User: The target is a TfoX/Sxy family protein from Pasteurellaceae, possibly just one domain of it: MTKTEKETLEIRKILSELIGEVTAKGLFASYGLFHEKIMFGLYQNNVFYLKAEGDLALFLESQGAASYLAKQAPSKLNISSYYRLPRKITSDKSLYKQILEQSLRQIKDQKRAEALAKKNRIKHWQRKIALKSCLTYRLNMNDY

The starting binder is a nanobody, numbered sequentially along its chain: EVQLVESGGGLVQAGGSLRLSCVASGITKNKDFVAWYRQPPGNERDWVATIFIMFIIPADSVKGRFTVSRDNAKNTLYLQMNSLEPEDTATYYCWDVRNRIWGQGTLVTVSS

The two are predicted to dock like this:
């Protein structure tokens, strides 16, 4: 068993029972936790932190969740959006499962929104290229 | 203007029941993220229950006695309070967590 597999075995087992297969990858001073190729959590020093933003983050904070504070986190990772869940959530399997699912849904929705925005930018560029080509063609026609 | 208005408070005997309402106007039409708080006389505000999307999380002190529900068509949240005790005497507030807006409160007095 690799170091990653050994160190994340217990947390992966717990989470997999709730949401299905969870895998882990080394990520600097921690482990990234994945479900269906989506990174939804961090695992460091035997503590799990769940990715949450917006209303989900406000809800977790209202229930006593603490944001991830790491001196060793990479600068490109938004570590302030990861939360340690309080025991009242983690001790209730139904609630725990639903909170995990909300995080995964939020991440999927964000990825879907980013893909749509990229598609709209491509359409914008395509219209600009077509207009530029049209103007060039008209000028060449006028020369003849 | 955005406002939350609580109603349904009053005097009730110990062991009795009351149903409080919280009606929202303005941008608070979305009732997906609201909490109930109460402030006993001379004390700080205490959390009672939170609604988040489909989750309803009561405080341990009221679990099993208080129930939260909502009617999105009426932009109204309800707090059903059963088996009331004198220590439940307080001004009850609803709190829009997203917009950080308090209602004016409704007084509940439970006599022994």
């Amino acid at each position: 068993m690799t170091k990653t597999e050994k160190e994340t075995l217990e947390i992966r087992k717990i989470l997999s029972e709730l949401i299905g297969e969870v895998t882990a990858k080394g990520l600097f001073a921690s482990y990234g936790l994945f479900h269906e190729k989506i990174m939804f959590g961090l695992y460091q020093n035997n503590v799990f932190y769940l990715k949450a933003e917006g209303d989900l983050a406000l809800f977790l904070e209202s229930q006593g969740a603490a944001s991830y504070l790491a001196k060793q986190a990479p600068s490109k990772l938004n570590i302030s959006s990861y939360y340690r869940l309080p025991r009242k959530i983690t001790s209730d399997k139904s609630l725990y499962k639903q909170i995990l699912e909300q995080s995964l849904r939020q991440i999927k929705d964000q990825k879907r929104a980013e893909a749509l925005a990229k598609k709209n930018r491509i359409k914008h560029w395509q219209r600009k290229i077509a207009l530029k080509s049209c103007l060039t063609y008209r000028l060449n026609m006028n020369d003849y | 203007e955005v406002q939350l208005v609580e109603s349904g408070g009053g005097l009730v005997q110990a062991g009795g029941s009351l149903r409080l309402s919280c009606v929202a106007s303005g941008i608070t039409k979305n009732k997906d993220f609201v909490a109930w708080y109460r402030q006993p006389p001379g004390n700080e505000r205490d959390w009672v229950a939170t609604i988040f999307i489909m989750f309803i999380i009561p405080a341990d002190s009221v679990k099993g006695r208080f129930t939260v529900s909502r009617d999105n068509a009426k932009n109204t949240l309800y707090l059903q309070m059963n088996s009331l005790e004198p220590e439940d005497t307080a001004t009850y507030y609803c709190w829009d967590v997203r917009n950080r807006i308090w209602g004016q409160g409704t007084l509940v007095t439970v006599s022994s």

What is the site like?

Expert: It is a helical surface where the target's hydrophobic Leu56, Leu58, Phe59, Ile89, Leu95 and Ile99 lie among the polar Asp55, Ser62, Gln63, Lys88, Gln98 and Gln102. All structures and outcomes here come from computation rather than experiment. Each binder mutant is compared with the template, the best design so far.

User: True or false: changing phenylalanine 33 to isoleucine in CDR1 and arginine 98 to tyrosine in CDR3 leaves binding about equal.

Expert: False; predicted binding is worse. Neither this mutant nor the starting nanobody has a reliable pose, so contacts cannot explain why.

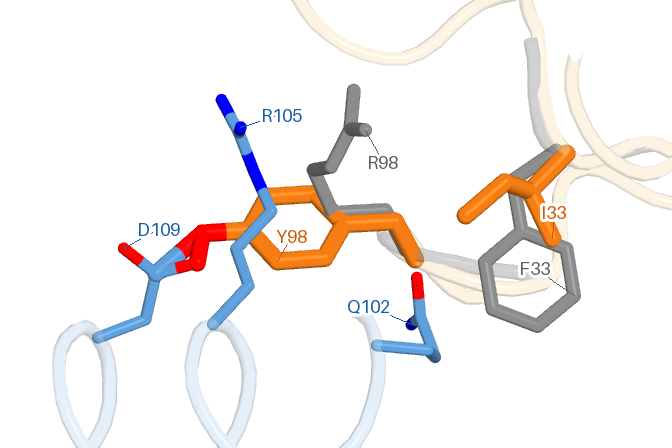
Phenylalanine 33 to isoleucine and arginine 98 to tyrosine are overlaid, old side chains gray and new orange, with target Gln102, Arg105 and Asp109 blue. These views use one predicted model apiece and draw its polar contacts as dashes; the text follows the consensus of the predictions, so the two can differ.

User: Rate threonine 50 to tyrosine, in CDR2, as positive, negative or null for affinity.

Expert: Negative, by prediction. A small side chain becomes a bulky ring, but its placement is uncertain.

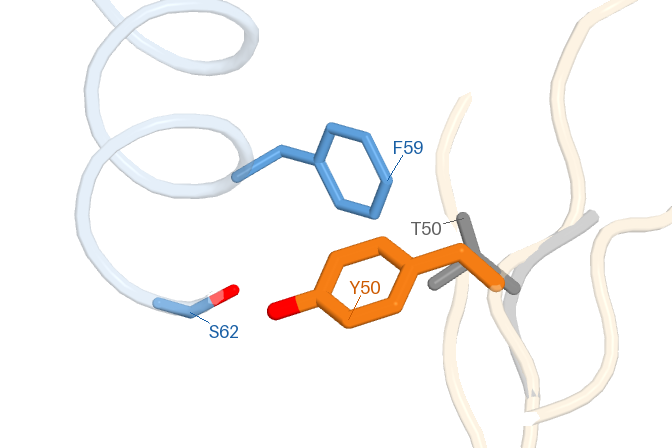
Threonine 50 to tyrosine is overlaid beside target Phe59 and Ser62.

User: Good or bad for binding: threonine 50 to asparagine with phenylalanine 52 to isoleucine?

Expert: Bad, as modelled. These CDR2 changes add an amide and remove a ring, and their effects cannot be separated.

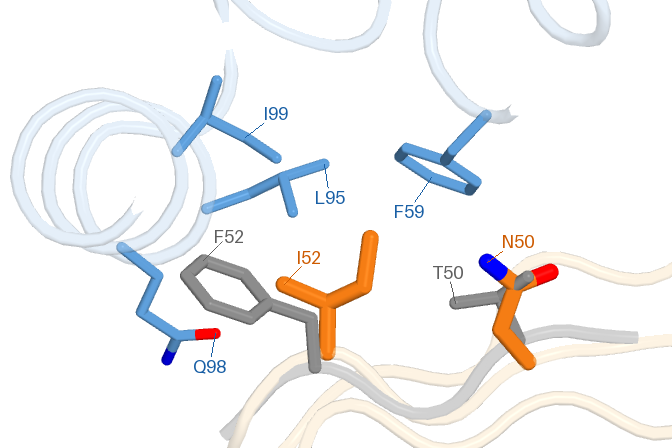
Threonine 50 to asparagine and phenylalanine 52 to isoleucine are overlaid beside target Phe59, Leu95 and Ile99.

User: With methionine 54 to arginine in CDR2 and arginine 98 to lysine, binding stays about equal. True?

Expert: False; it is predicted to weaken. The mutant gains positive charge, with no dependable pose to place it.

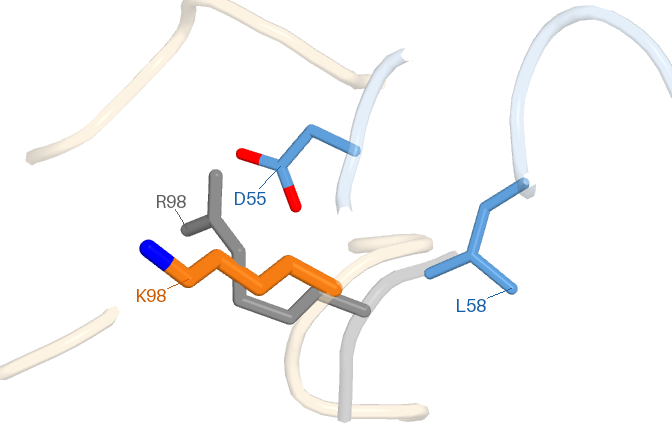
Arginine 98 to lysine appears with target Asp55 and Leu58.

User: How does phenylalanine 52 to leucine rate?

Expert: Negative for predicted affinity. The ring may matter, though no trustworthy contacts show how.

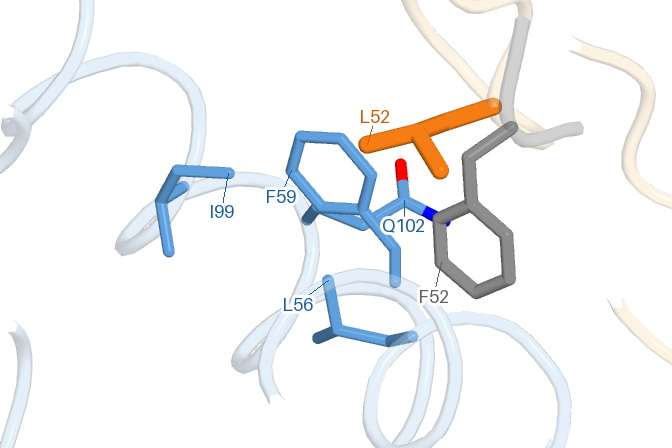
Phenylalanine 52 to leucine is overlaid beside target Leu56, Phe59 and Ile99.

User: Good or bad: threonine 50 to leucine with phenylalanine 52 to histidine?

Expert: Bad, computationally. Position 50 loses its hydroxyl, position 52 becomes more polar, and the pose stays unresolved.

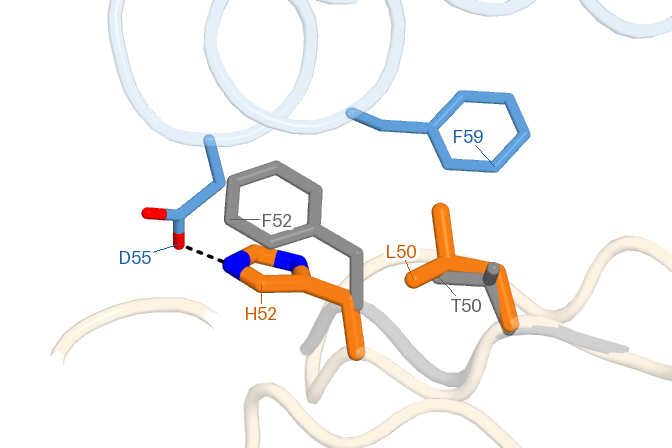
Threonine 50 to leucine and phenylalanine 52 to histidine are overlaid beside target Asp55 and Phe59.

User: True or false: phenylalanine 33 to tyrosine makes little difference.

Expert: False; modelled binding is worse. Only a hydroxyl is added, and the reason is unclear.

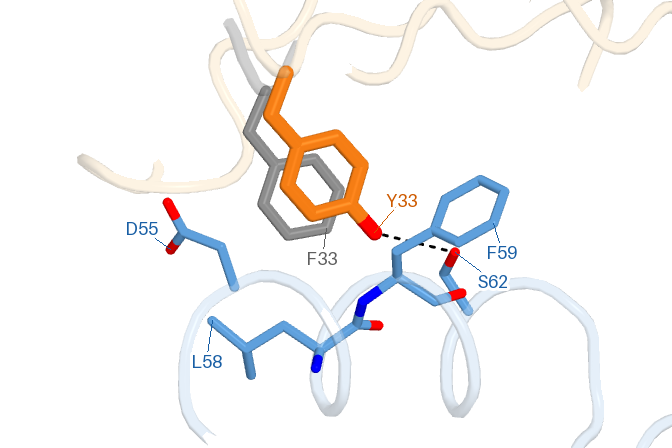
Phenylalanine 33 to tyrosine appears with target Asp55, Leu58, Phe59 and Ser62.

User: Rate phenylalanine 33 to asparagine with arginine 98 to histidine.

Expert: Negative, by prediction, again without a credible pose. The starting nanobody remains the template.

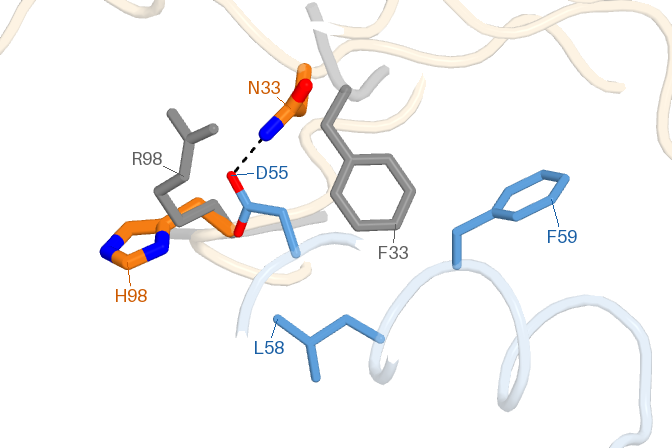
Phenylalanine 33 to asparagine and arginine 98 to histidine appear with target Asp55, Leu58 and Phe59.

User: Good or bad: phenylalanine 33 to leucine with methionine 54 to serine?

Expert: Good; predicted binding improves, and a reliable pose emerges. Binder Leu33 rests against target Leu58 and Phe59, while binder Ser54 makes no lasting contact. A smaller aliphatic side chain may suit that hydrophobic patch, but neither change is tested alone. Both enter the template.

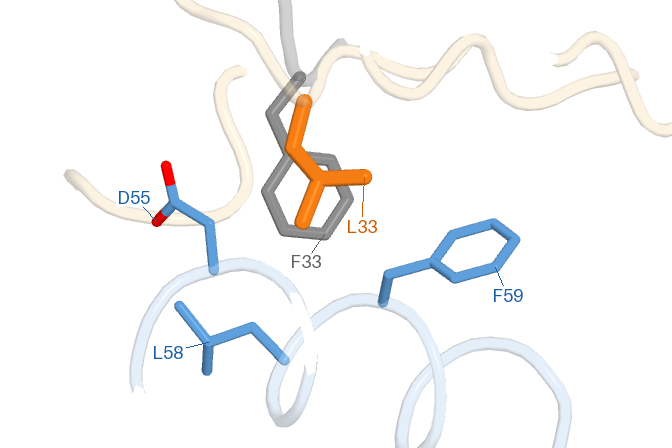
Phenylalanine 33 to leucine appears with target Asp55, Leu58 and Phe59.

User: The phenylalanine 52 to tyrosine mutant and this template bind about equally. True?

Expert: False; the mutant is predicted to bind better and becomes the template. The ring still meets target Asp55, Leu56 and Phe59, and now reaches Gln102. Its hydroxyl plausibly suits the patch's polar rim.

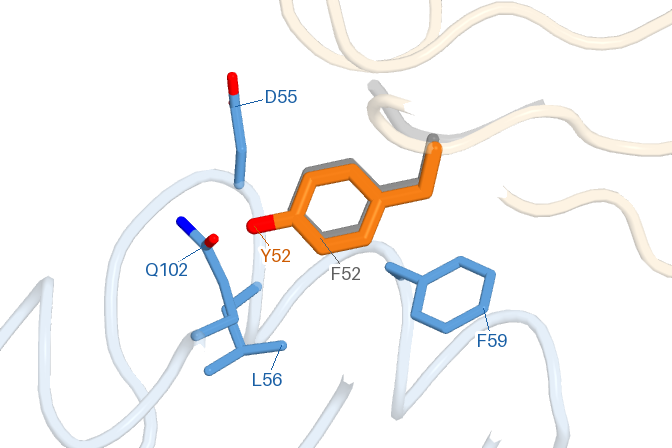
Phenylalanine 52 to tyrosine appears with target Asp55, Leu56, Phe59 and Gln102.

User: Rate isoleucine 53 to leucine in CDR2 with valine 97 to isoleucine in CDR3.

Expert: Positive, as modelled, and both are kept. Binder position 53 touches target Gln102 before and after. Binder position 97 grazes target Leu58, and now Ser62 too. Such small differences do not clearly explain the gain.

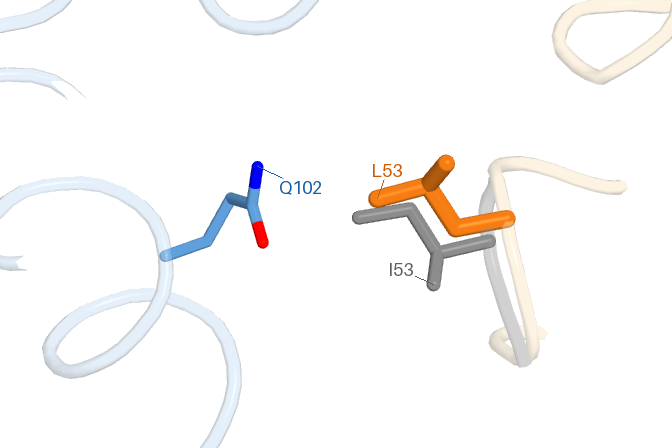
Isoleucine 53 to leucine appears with target Gln102.

User: Good or bad: phenylalanine 55 to isoleucine, in CDR2?

Expert: Good for predicted binding, so it joins the template. The side chain keeps target Gln98 and Ile99 and trades Leu95 for Phe59, while binder Leu53 loses target Gln102. The branched shape may fit between the helices better than a ring.

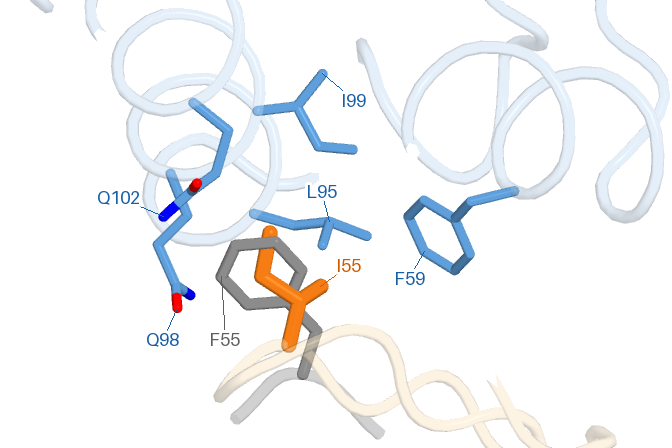
Phenylalanine 55 to isoleucine appears with target Phe59, Leu95, Gln98 and Ile99.

User: True or false: threonine 50 to phenylalanine with isoleucine 57 to threonine, both in CDR2, leaves binding about equal.

Expert: False; predicted binding is far worse. Binder position 50 keeps target Phe59 and gains Ser62, but loses its hydrogen bond to Gln63. Binder position 57 keeps target Gln63 and Leu95 and gains a hydrogen bond to Gln63, but leaves Phe59. The new bond apparently cannot make up for the losses, though either change could be responsible. The template stands.

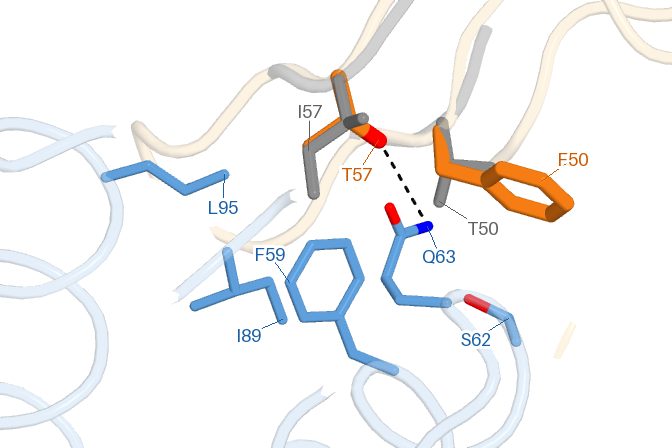
Threonine 50 to phenylalanine and isoleucine 57 to threonine appear with target Phe59, Ser62, Gln63 and Leu95.

User: Rate isoleucine 55 to valine.

Expert: Null, most likely; predicted binding is about the same. Valine keeps target Phe59 and exchanges Gln98 and Ile99 for Gln102. Binder Trp47 and Ile57 pick up target Gln63 and Ile89, respectively, perhaps compensating. The template keeps isoleucine.

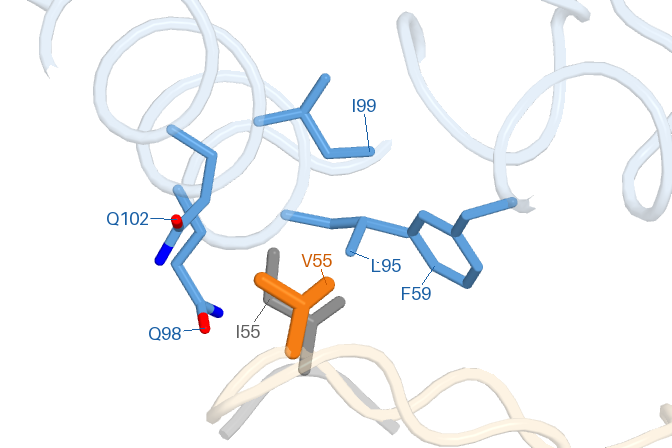
Isoleucine 55 to valine appears with target Phe59, Gln98, Ile99 and Gln102.

User: Good or bad: tyrosine 52 to leucine?

Expert: Very bad, by prediction, and it is dropped. Tyrosine lies against target Asp55, Leu56 and Phe59, whereas the leucine mutant cannot be placed reliably. The broad ring probably anchors the loop.

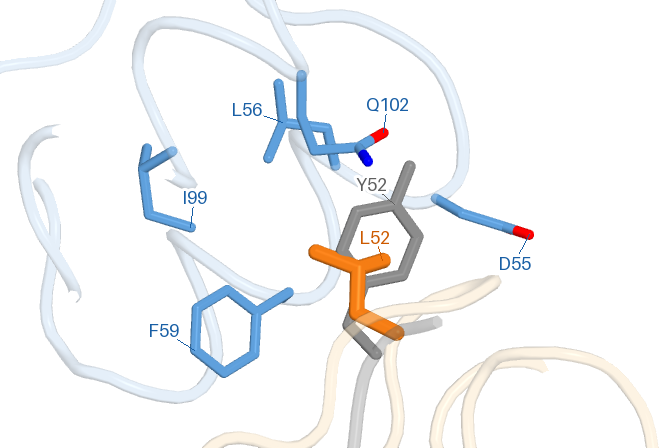
Tyrosine 52 to leucine appears with target Asp55, Leu56 and Phe59.

User: With tyrosine 52 to methionine and isoleucine 55 to phenylalanine, binding stays about equal. True?

Expert: False; modelled binding is far worse, and neither is kept. Both template residues touch target Phe59, but the mutant has no dependable pose. Earlier templates hold a pose with binder Phe55, which suggests that losing tyrosine matters more.

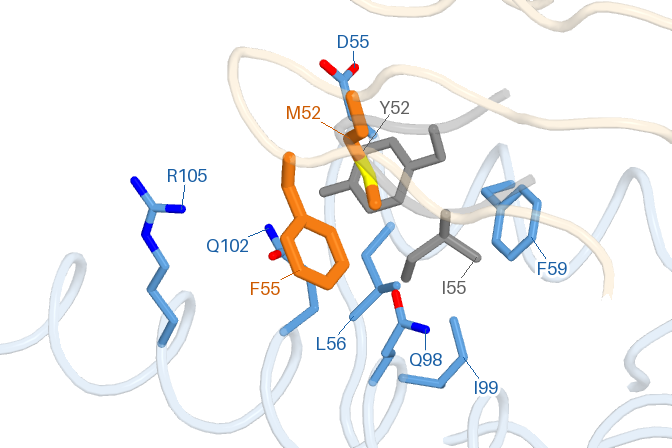
Tyrosine 52 to methionine and isoleucine 55 to phenylalanine appear with target Asp55, Leu56, Phe59 and Ile99.

User: Rate tyrosine 52 to phenylalanine with isoleucine 55 to asparagine.

Expert: Strongly negative, as computed, so the template stays. Binder Phe52 keeps target Asp55 and Leu56 but swaps Phe59 for Gln102. Binder Asn55 loses target Phe59 and Ile99, only brushing Gln98 and Gln102, and binder Ile57 loses target Gln63. An amide probably suits this hydrophobic spot poorly, though both changes may contribute.

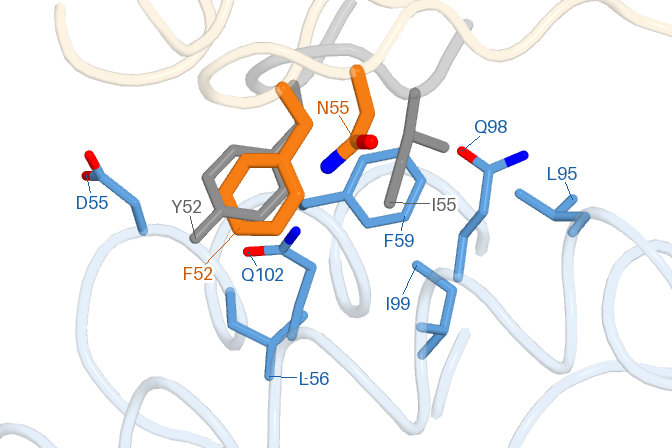
Tyrosine 52 to phenylalanine and isoleucine 55 to asparagine appear with target Phe59, Gln98, Ile99 and Gln102.

User: Which design is best overall?

Expert: The template carrying Leu33, Tyr52, Leu53, Ser54, Ile55 and Ile97, which is predicted to bind far better than the start: EVQLVESGGGLVQAGGSLRLSCVASGITKNKDLVAWYRQPPGNERDWVATIYLSIIIPADSVKGRFTVSRDNAKNTLYLQMNSLEPEDTATYYCWDIRNRIWGQGTLVTVSS

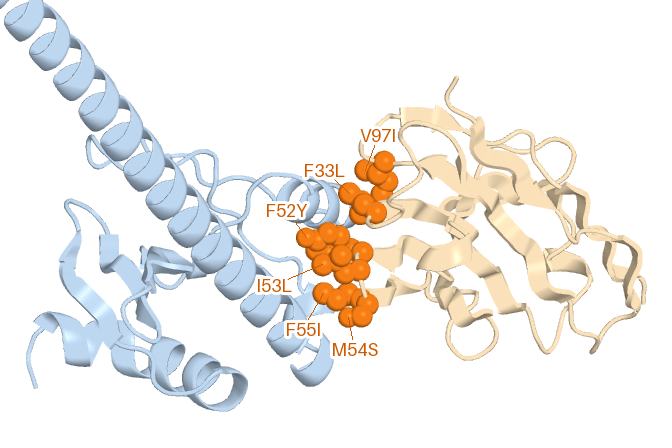
The final complex shows the target pale blue and the binder pale orange, with changed side chains as orange spheres.

User: What does this target want from a binder?

Expert: The predictions favor surrounding target Phe59 with binder positions 33, 50, 52, 55 and 57. That means leucine at 33, an aromatic ring at 52, preferably tyrosine, and isoleucine or valine at 55. They also favor keeping the binder's hydrophobic Ile57 and its small Thr50, which hydrogen-bonds to target Gln63.

Binder Arg98 forms a salt bridge with target Asp55 and leans on Leu58, although it is never changed alone. Binder Asp32 puts a like charge near that same aspartate, a possible but untested liability.

The predictions argue against removing the ring at 52 or adding one at 50. Less directly, because those changes come in pairs, they argue against polar side chains at 55 and 57 that give up contact with target Phe59.